The target was a gamma-butyrobetaine hydroxylase-like N-terminal domain-containing protein from Pseudomonadota: MPYPTDITLKKASRRLLISFDDGQTFDYSCEFLRVYSQSAEVTGHAPGQEKLQLDKQDVGIEAISPVGNYAIRLHFDDGHDSGLYTWERLYELGQNYQACWVDYLRRVMRAGHSHPDLTRLKKEAGK

The starting design was a minibinder of 74 residues: SERLYELVEEFLEGKLNFEEKEELYRLIFEELKREDISPEVREFLIDVAEAATREMEKEQGKPLVPLSIEGENQ

Here is the predicted structure of the unmutated complex.
């Protein structure tokens, strides 16, 4: 199991950087972590009840609370603080970052909403 | 498990030593792997684990994880 050797929150750029003991470093936007939060607000109460998170482009992390030596709890400045991020989850999200982000944007598009990154993806597909 | 909830009760009463708090959050994380855990119980157990962690950090005088926060100058 990968273990973090450094966890750095960059408040100004709204990014969380995590280096793991296998030498990998992952860079997550606060928005990404917010929309992939594993909490009842985001995942719902049953499979298929996931709640699409919208309009989180300006959300930052205001505090980080360790939970044992297994996880961190992220306190977002929109008041969301119920998401728990284990090292395993963070590593998985880091490894799959781009695929997860594309999947999120597809879900935003299917729901009929806009996103700046979605506009870029549509222009690239048109080429 | 019965052991988990015994430790939770004792933690809330302020009766756990450092090693018992470590056992407590370990058992909490095993319980959190269950897919049938209610959101309310999940949130409660996370809160307990966070509180136990905070106490352990105070007792050992150092953080459990390698965390730094860079301000708006970065």
């Amino acid at each position: 199991m990968p273990y973090p050797t450094d966890i750095t929150l960059k408040k100004a750029s709204r990014r969380l950087l995590i280096s793991f003991d296998d030498g990998q470093t992952f860079d997550y936007s606060c928005e990404f972590l917010r929309v992939y939060s594993q909490s009842a607000e985001v995942t719902g109460h049953a499979p298929g009840q996931e709640k699409l998170q919208l309009d989180k482009q300006d959300v930052g992390i205001e505090a980080i609370s360790p939970v044992g030596n297994y996880a961190i709890r992220l306190h977002f400045d929109d008041g969301h603080d119920s998401g728990l991020y284990t090292w395993e989850r963070l590593y998985e999200l880091g490894q799959n970052y781009q695929a997860c982000w594309v999947d999120y944007l597809r879900r935003v598009m299917r729901a009929g909403h806009s996103h700046p990154d979605l506009t870029r993806l549509k222009k690239e597909a048109g080429k | 498990s019965e052991r988990l909830y015994e430790l939770v009760e004792e933690f809330l009463e302020g009766k756990l030593n450092f090693e018992e708090k470590e056992e407590l959050y370990r058992l909490i994380f095993e319980e959190l792997k269950r897919e049938d855990i209610s959101p309310e119980v999940r949130e409660f157990l996370i809160d307990v684990a966070e509180a136990a962690t905070r106490e352990m950090e105070k007792e050992q005088g150092k953080p459990l994880v390698p965390l730094s926060i860079e301000g708006e100058n970065q």

The site had two parts. The binder's second and third helices lay across a largely hydrophobic patch formed by target V67, G68, Y70 and L84, with the positively charged target R73 alongside. A binder loop then passed target P66 and W87 and led into a short strand, which paired backbone to backbone with target I7, L9 and K11. All structures and binding changes described here were computed rather than measured.

## Variant 1: L64H/P66W/S68M

These swaps fell in the binder's loop and strand. L64 had touched target G68 and made a backbone hydrogen bond to target Y3. Binder P66 had rested on target T5 and D6, while S68 hydrogen-bonded to target T8, and both paired with the target's backbone.

With L64H/P66W/S68M in place, predicted binding fell sharply. No reliable pose emerged, so the new contacts were unknown. Losing the rigid proline or adding bulk may have disturbed the strand pairing.

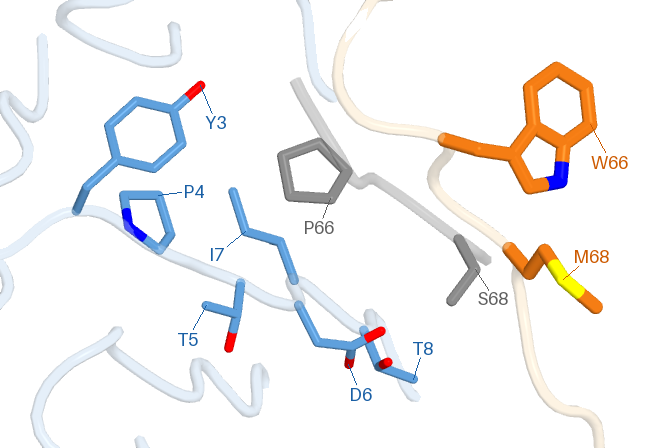
P66W and S68M overlaid on the earlier pose near target T5, D6, I7 and T8, with old side chains gray, new ones orange and target residues blue. Only one of the repeated predictions is pictured each time, with dashes for its possible hydrogen bonds; the text follows the consensus of the predictions, so the two can differ.

## Variant 2: F29V/I46V

Two hydrophobic binder side chains were shortened. F29 had spanned target V67, Y70, A71, L84 and T86, and I46 had also met target L84.

The computed effect, judged against the starting design, was a large reduction in binding. The binder could not be placed with confidence. Plausibly, the two valines together left the hydrophobic patch poorly covered.

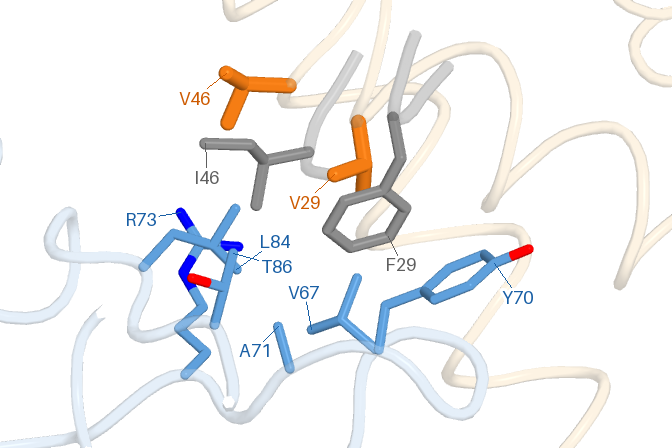
F29V and I46V overlaid on the earlier pose beside target V67, Y70 and L84.

## Variant 3: Y25R/R42N/E70I

Binder Y25 had lain against target G68 and Y70, and R42 had hydrogen-bonded to the backbone of target Q38. Binder E70 had touched target T8 while pairing with target L9 and K11.

The prediction was a far worse binder. Its position on the target was uncertain, and with three separate regions altered, no single swap could be blamed.

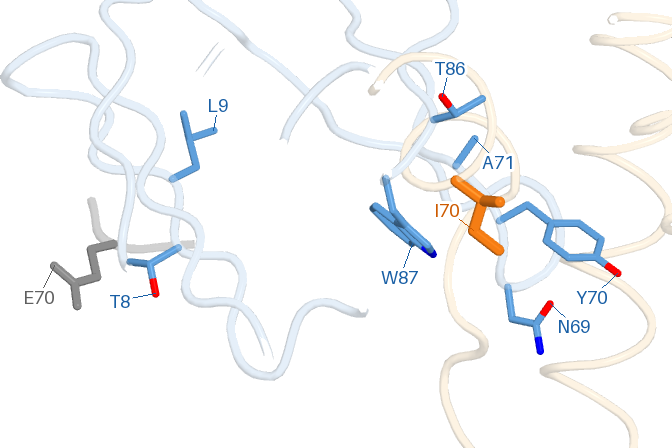
E70I overlaid on the earlier pose, with target T8 and L9 among the residues drawn.

## Variant 4: Y25F/I46F

Phenylalanine replaced both binder Y25, which sat on target G68 and Y70, and binder I46, which sat on target L84.

Relative to the starting design, modelled binding deteriorated. F25 kept the tyrosine's contacts and F46 added one with target R73, while binder E50 stopped packing against target S65. The ring at 46 may have crowded its polar neighbours, though its effect was not isolated.

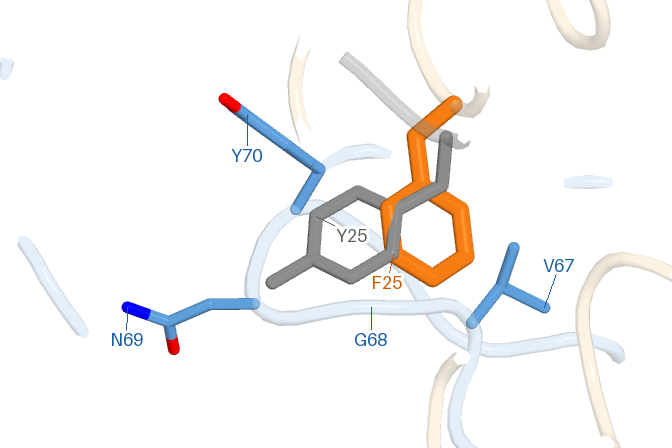
Y25F beside target G68, N69 and Y70.

## Variant 5: Y25L

This time binder Y25 changed alone, giving up the aromatic ring that met target G68 and Y70.

The predicted interaction benefited, and Y25L was carried forward. Leucine stayed on target G68 but no longer reached target Y70. That lost contact did not explain the gain, although a smaller side chain may have settled more easily against this turn of the target.

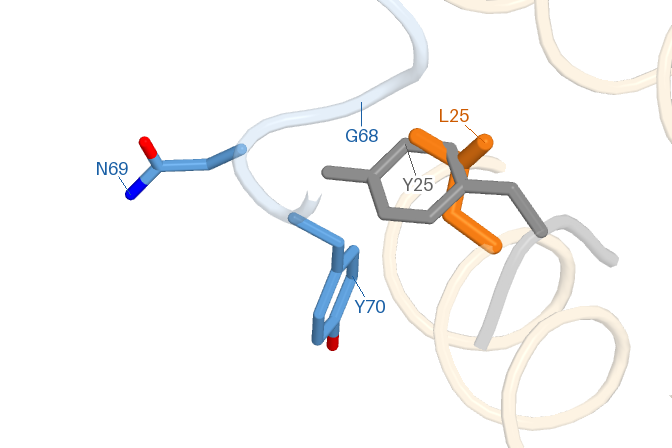
Y25L beside target G68, N69 and Y70.

## Variant 6: L67I/G71E

Binder L67 had nestled against target I7 and I64, while G71, just past the strand, only grazed target A12.

Put simply, L67I/G71E was expected to make the binder stick more tightly, and both swaps were kept. I67 retained the old contacts and added target P66, and E71 formed a salt bridge with target K11. Neighbouring binder E72 also engaged target K10, A12 and S13. Isoleucine's preference for strands and the new charge pair could each have helped.

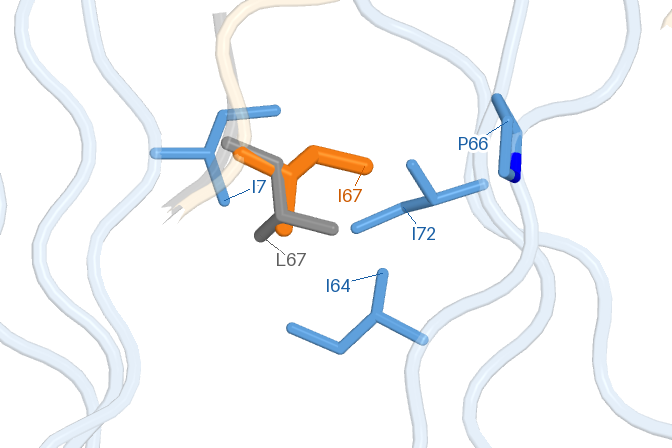
L67I among target I7, I64, P66 and I72.

## Variant 7: D47K/E50K/L64M

Binder D47 and E50 had both formed salt bridges with target R73, and E50 also leaned on target V67. Binder L64 had contacted target Y3 and G68.

With these swaps in place, computed binding fell steeply. No dependable pose was found. The likeliest cause was electrostatic, since two lysines would repel the arginine that the acids had attracted.

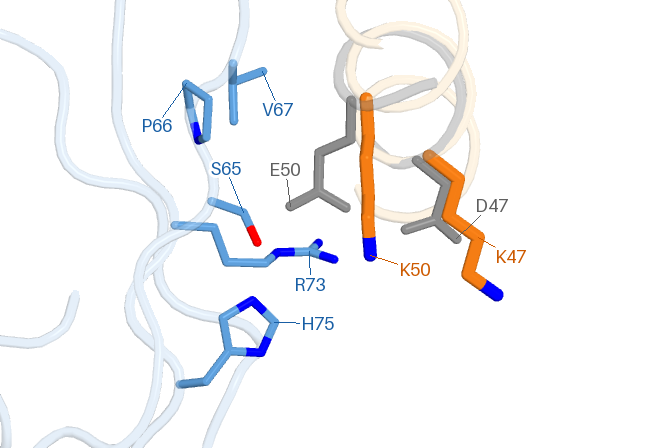
D47K and E50K overlaid on the earlier pose near target S65, V67 and R73.

## Variant 8: A49S/E50F/I69L

Binder A49 had lightly brushed target V67 and G68, E50 had paired with target R73, and I69 had lain against target L9 and K11.

Judged against the best design so far, the predicted effect was a large loss of binding. The complex could not be modelled confidently. A bulky ring unable to hydrogen-bond may have suited the area around target R73 poorly, but the other swaps could have contributed.

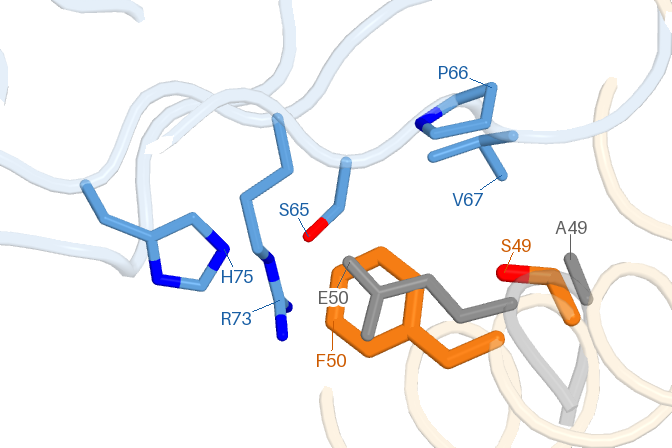
A49S and E50F overlaid on the earlier pose near target V67 and R73.

## Variant 9: E6M/E72D

Binder E6 had no lasting contact with the target. E72 had touched target K10 and A12 and hydrogen-bonded to target A12 and S13.

The result was essentially no change in predicted binding, and neither swap was kept. M6 stayed off the interface. The shorter D72 added a hydrogen bond to the backbone of target K11, with no evident benefit.

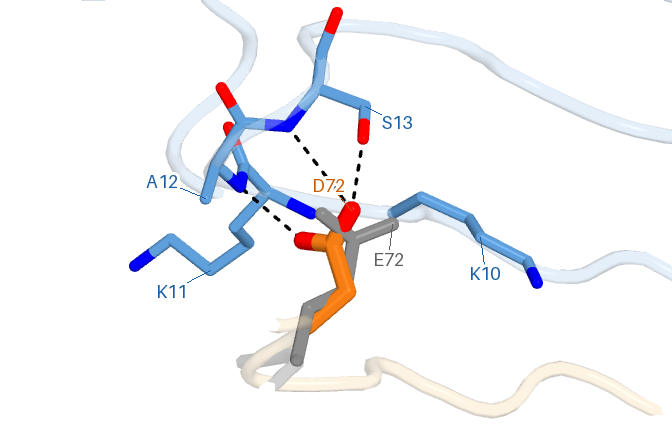
E72D beside target K10, K11, A12 and S13.

## Variant 10: E57Y

E57, in the binder's third helix, had made only glancing contact with target P66.

Relative to the best design so far, modelled binding deteriorated badly. The tyrosine pressed onto target P66, and the binder's loop rearranged its contacts. V65 left target P66 and met target Y3, L64 reached target N69, and binder P66 lost target D6. The ring probably competed with the loop for space.

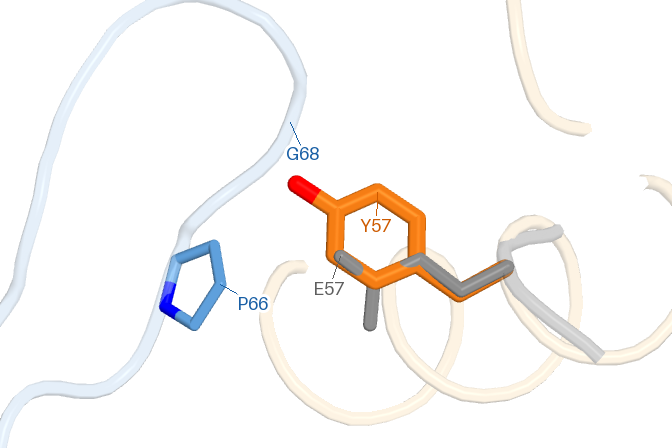
E57Y beside target P66 and G68.

## Variant 11: P39M/E57A/E72M

Binder P39 had rested on target H45, E57 had skimmed target P66, and E72 had hydrogen-bonded to target A12 and S13.

The predicted interaction suffered. M39 added contacts with target S39 and A40, but A57 made no steady contact and M72 scarcely reached target A12. Binder P66 also lost target T5 and D6, and S68 lost its bond to target T8. Removing the hydrogen bonds at 72 may have loosened this whole segment, though that swap was not tested alone.

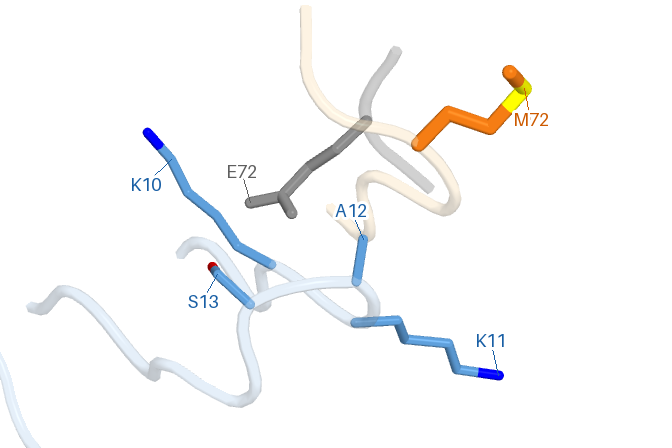
E72M beside target K10, K11, A12 and S13.

## Variant 12: E57H/I69R

Binder E57, at the fringe of target P66, changed together with I69, which had covered target L9 and K11.

In short, the binder was predicted to stick far less tightly. H57 met target P66 and binder V65 lost it, echoing the tyrosine variant. R69 still touched target L9 but brought positive charge close to target K11, whose salt bridge with binder E71 disappeared. Crowding and repulsion were both plausible causes.

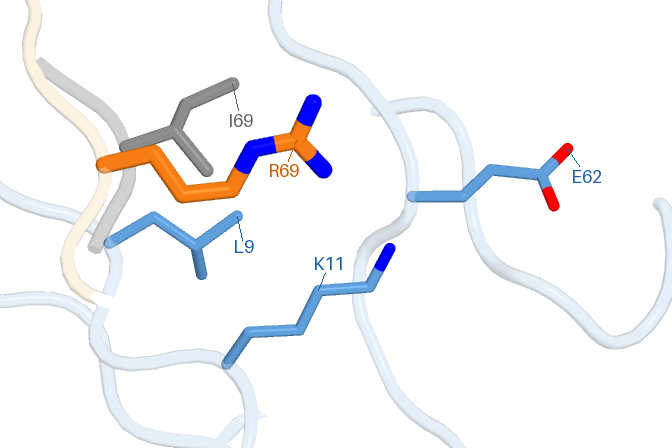
I69R near target L9, K11 and E62.

## Variant 13: E50T/A51D/V65L

Binder E50 had touched target V67 and formed a salt bridge with target R73. A51 had no steady partner, and V65 lay against target P66 and W87.

With E50T/A51D/V65L in place, predicted binding rose, and this became the best design so far. T50 hydrogen-bonded to target R73, D51 stayed clear of the interface, and L65 kept valine's partners. Binder T53 gained target V67, while I67 lost target P66. The salt bridge at 50 was evidently dispensable here, and leucine may have filled its pocket better, but the credit could not be divided.

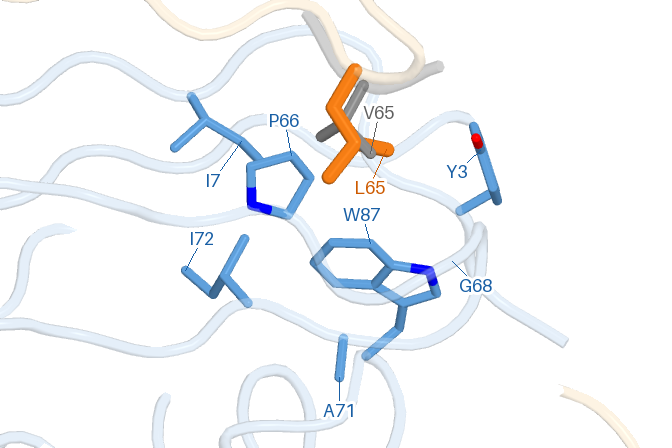
V65L among target Y3, I7, P66 and W87.

## Variant 14: E72D

Binder E72, now touching target K10, A12 and S13 and hydrogen-bonding to the last, was shortened on its own.

The effect on computed binding was about neutral, and the swap was not kept. D72 added hydrogen bonds to the backbone of target K11 and A12, yet either acid seemed to serve this loop equally well.

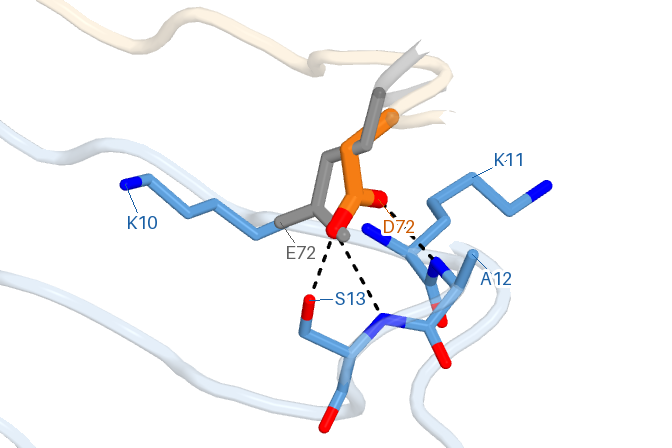
E72D against the target loop from K10 to S13.

## Variant 15: R26F/F29M/E72D

Binder R26 had only just reached target Y70, and F29 had covered target V67, Y70, A71 and L84. E72 had held target K10, A12 and S13.

The prediction was a better binder, and all three swaps were carried forward. F26 settled on target Y70, M29 kept target Y70 and L84, and D72 bonded as it had before. Because E72D alone had been neutral, the gain probably came from the helix swaps, perhaps with flexible methionine making room for the new ring.

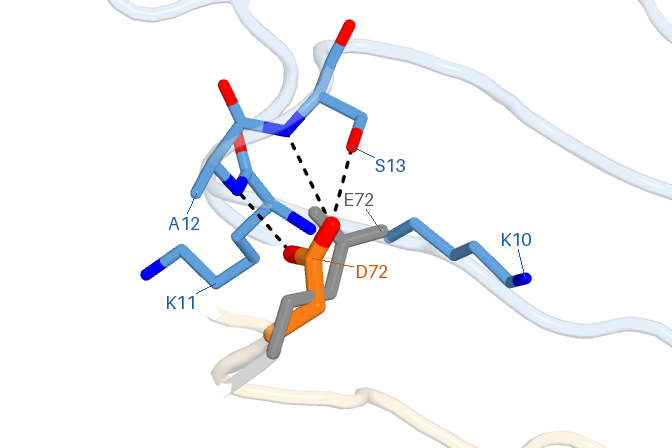
E72D with target K10, K11, A12 and S13.

## Variant 16: E43Q

Binder E43, which lay against target S82, lost its charge while keeping nearly the same shape.

Relative to the best design so far, predicted binding persisted almost unchanged, so E43 stayed. Glutamine made the same contact, suggesting that the charge mattered little here.

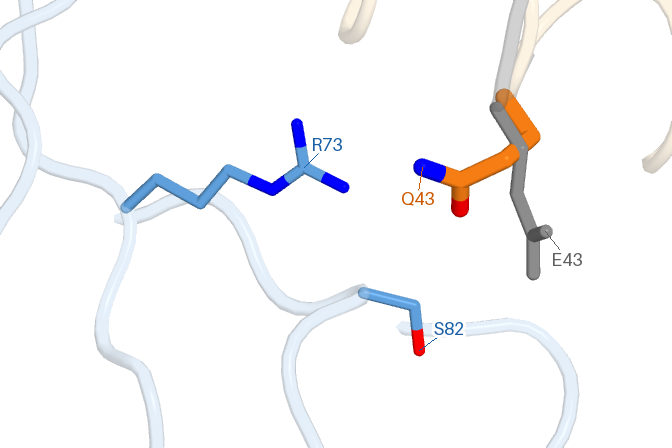
E43Q near target R73 and S82.

## Variant 17: T50G/S68F/D72V

Three polar binder residues were replaced. T50 had hydrogen-bonded to target R73, S68 had paired with target I7 and L9, and D72 had bonded to target K11, A12 and S13.

The modelled interaction suffered greatly. G50 made no steady contact. F68 now paired with target T5 and I7, and V72 with target L9 and K11, suggesting that the strand had slipped by two residues. In the helices, binder F26 lost target Y70 and I46 lost target L84. Both the slip and glycine's tendency to destabilize helices may have contributed.

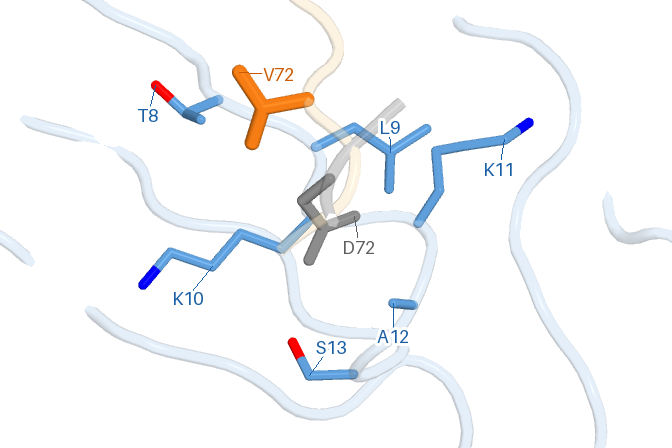
D72V beside target T8, L9, K10 and K11.

## Variant 18: M29F/T50E/L65V

Three binder positions returned to their starting residues. M29 had touched target Y70 and L84, T50 had bonded to target R73, and L65 had met target P66 and W87.

Put simply, the binder was expected to stick less tightly. F29 regained its broad footprint, E50 regained its salt bridge, and V65 kept the same partners. However, binder F26 lost target Y70 and I46 lost target R73, so the restored side chains may have made their contacts at their neighbours' expense.

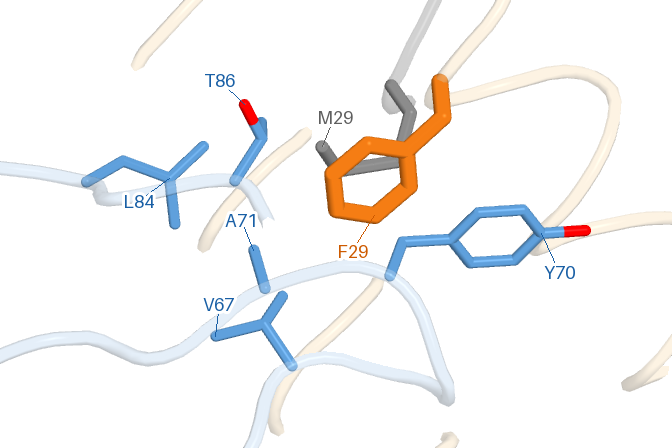
M29F among target V67, Y70, A71, L84 and T86.

## The final design

The best design overall was variant 15, which carried Y25L/R26F/F29M/E50T/A51D/V65L/L67I/G71E/E72D and was predicted to bind far better than the start, with a confidently modelled interface.

Its sequence was: SERLYELVEEFLEGKLNFEEKEELLFLIMEELKREDISPEVREFLIDVATDATREMEKEQGKPLLPISIEEDNQ

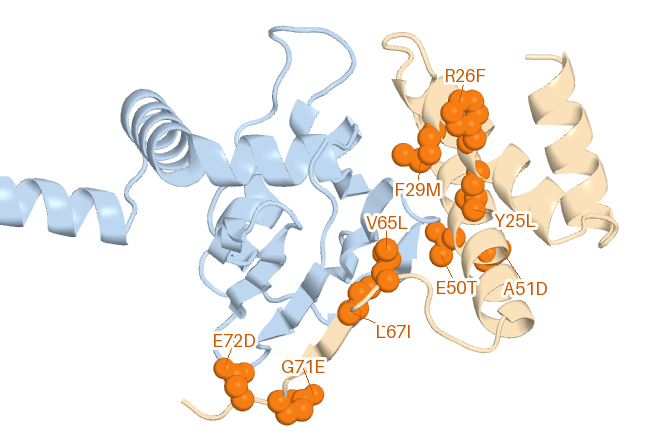
The final complex, with the target pale blue, the binder pale orange and side chains that differ from the start as orange spheres.

On the binder's helices, the predictions favored hydrophobic cover for target G68, Y70 and L84: leucine at 25, phenylalanine at 26 together with methionine at 29, and isoleucine at 46. Target R73 was best met by polar partners, an aspartate at 47 and a threonine at 50. Binder T53, never varied, hydrogen-bonded to the backbone of target G68.

Along the binder's loop and strand, they favored intact backbone pairing through P66, S68 and E70, with aliphatic side chains at 65, 67 and 69 facing target W87, I7 and L9. Acids suited the end of this stretch, with glutamate at 71 for target K11 and either acid at 72 for the loop around target S13.

The predictions argued against a ring at binder position 57. They also disfavored positive charge facing target R73 or K11, valines at both 29 and 46, bulky residues at 66 or 68, and a hydrophobic residue at 72, though these were seen only in combined swaps. Extra contacts at one position were a poor guide to predicted binding when neighbouring residues lost theirs.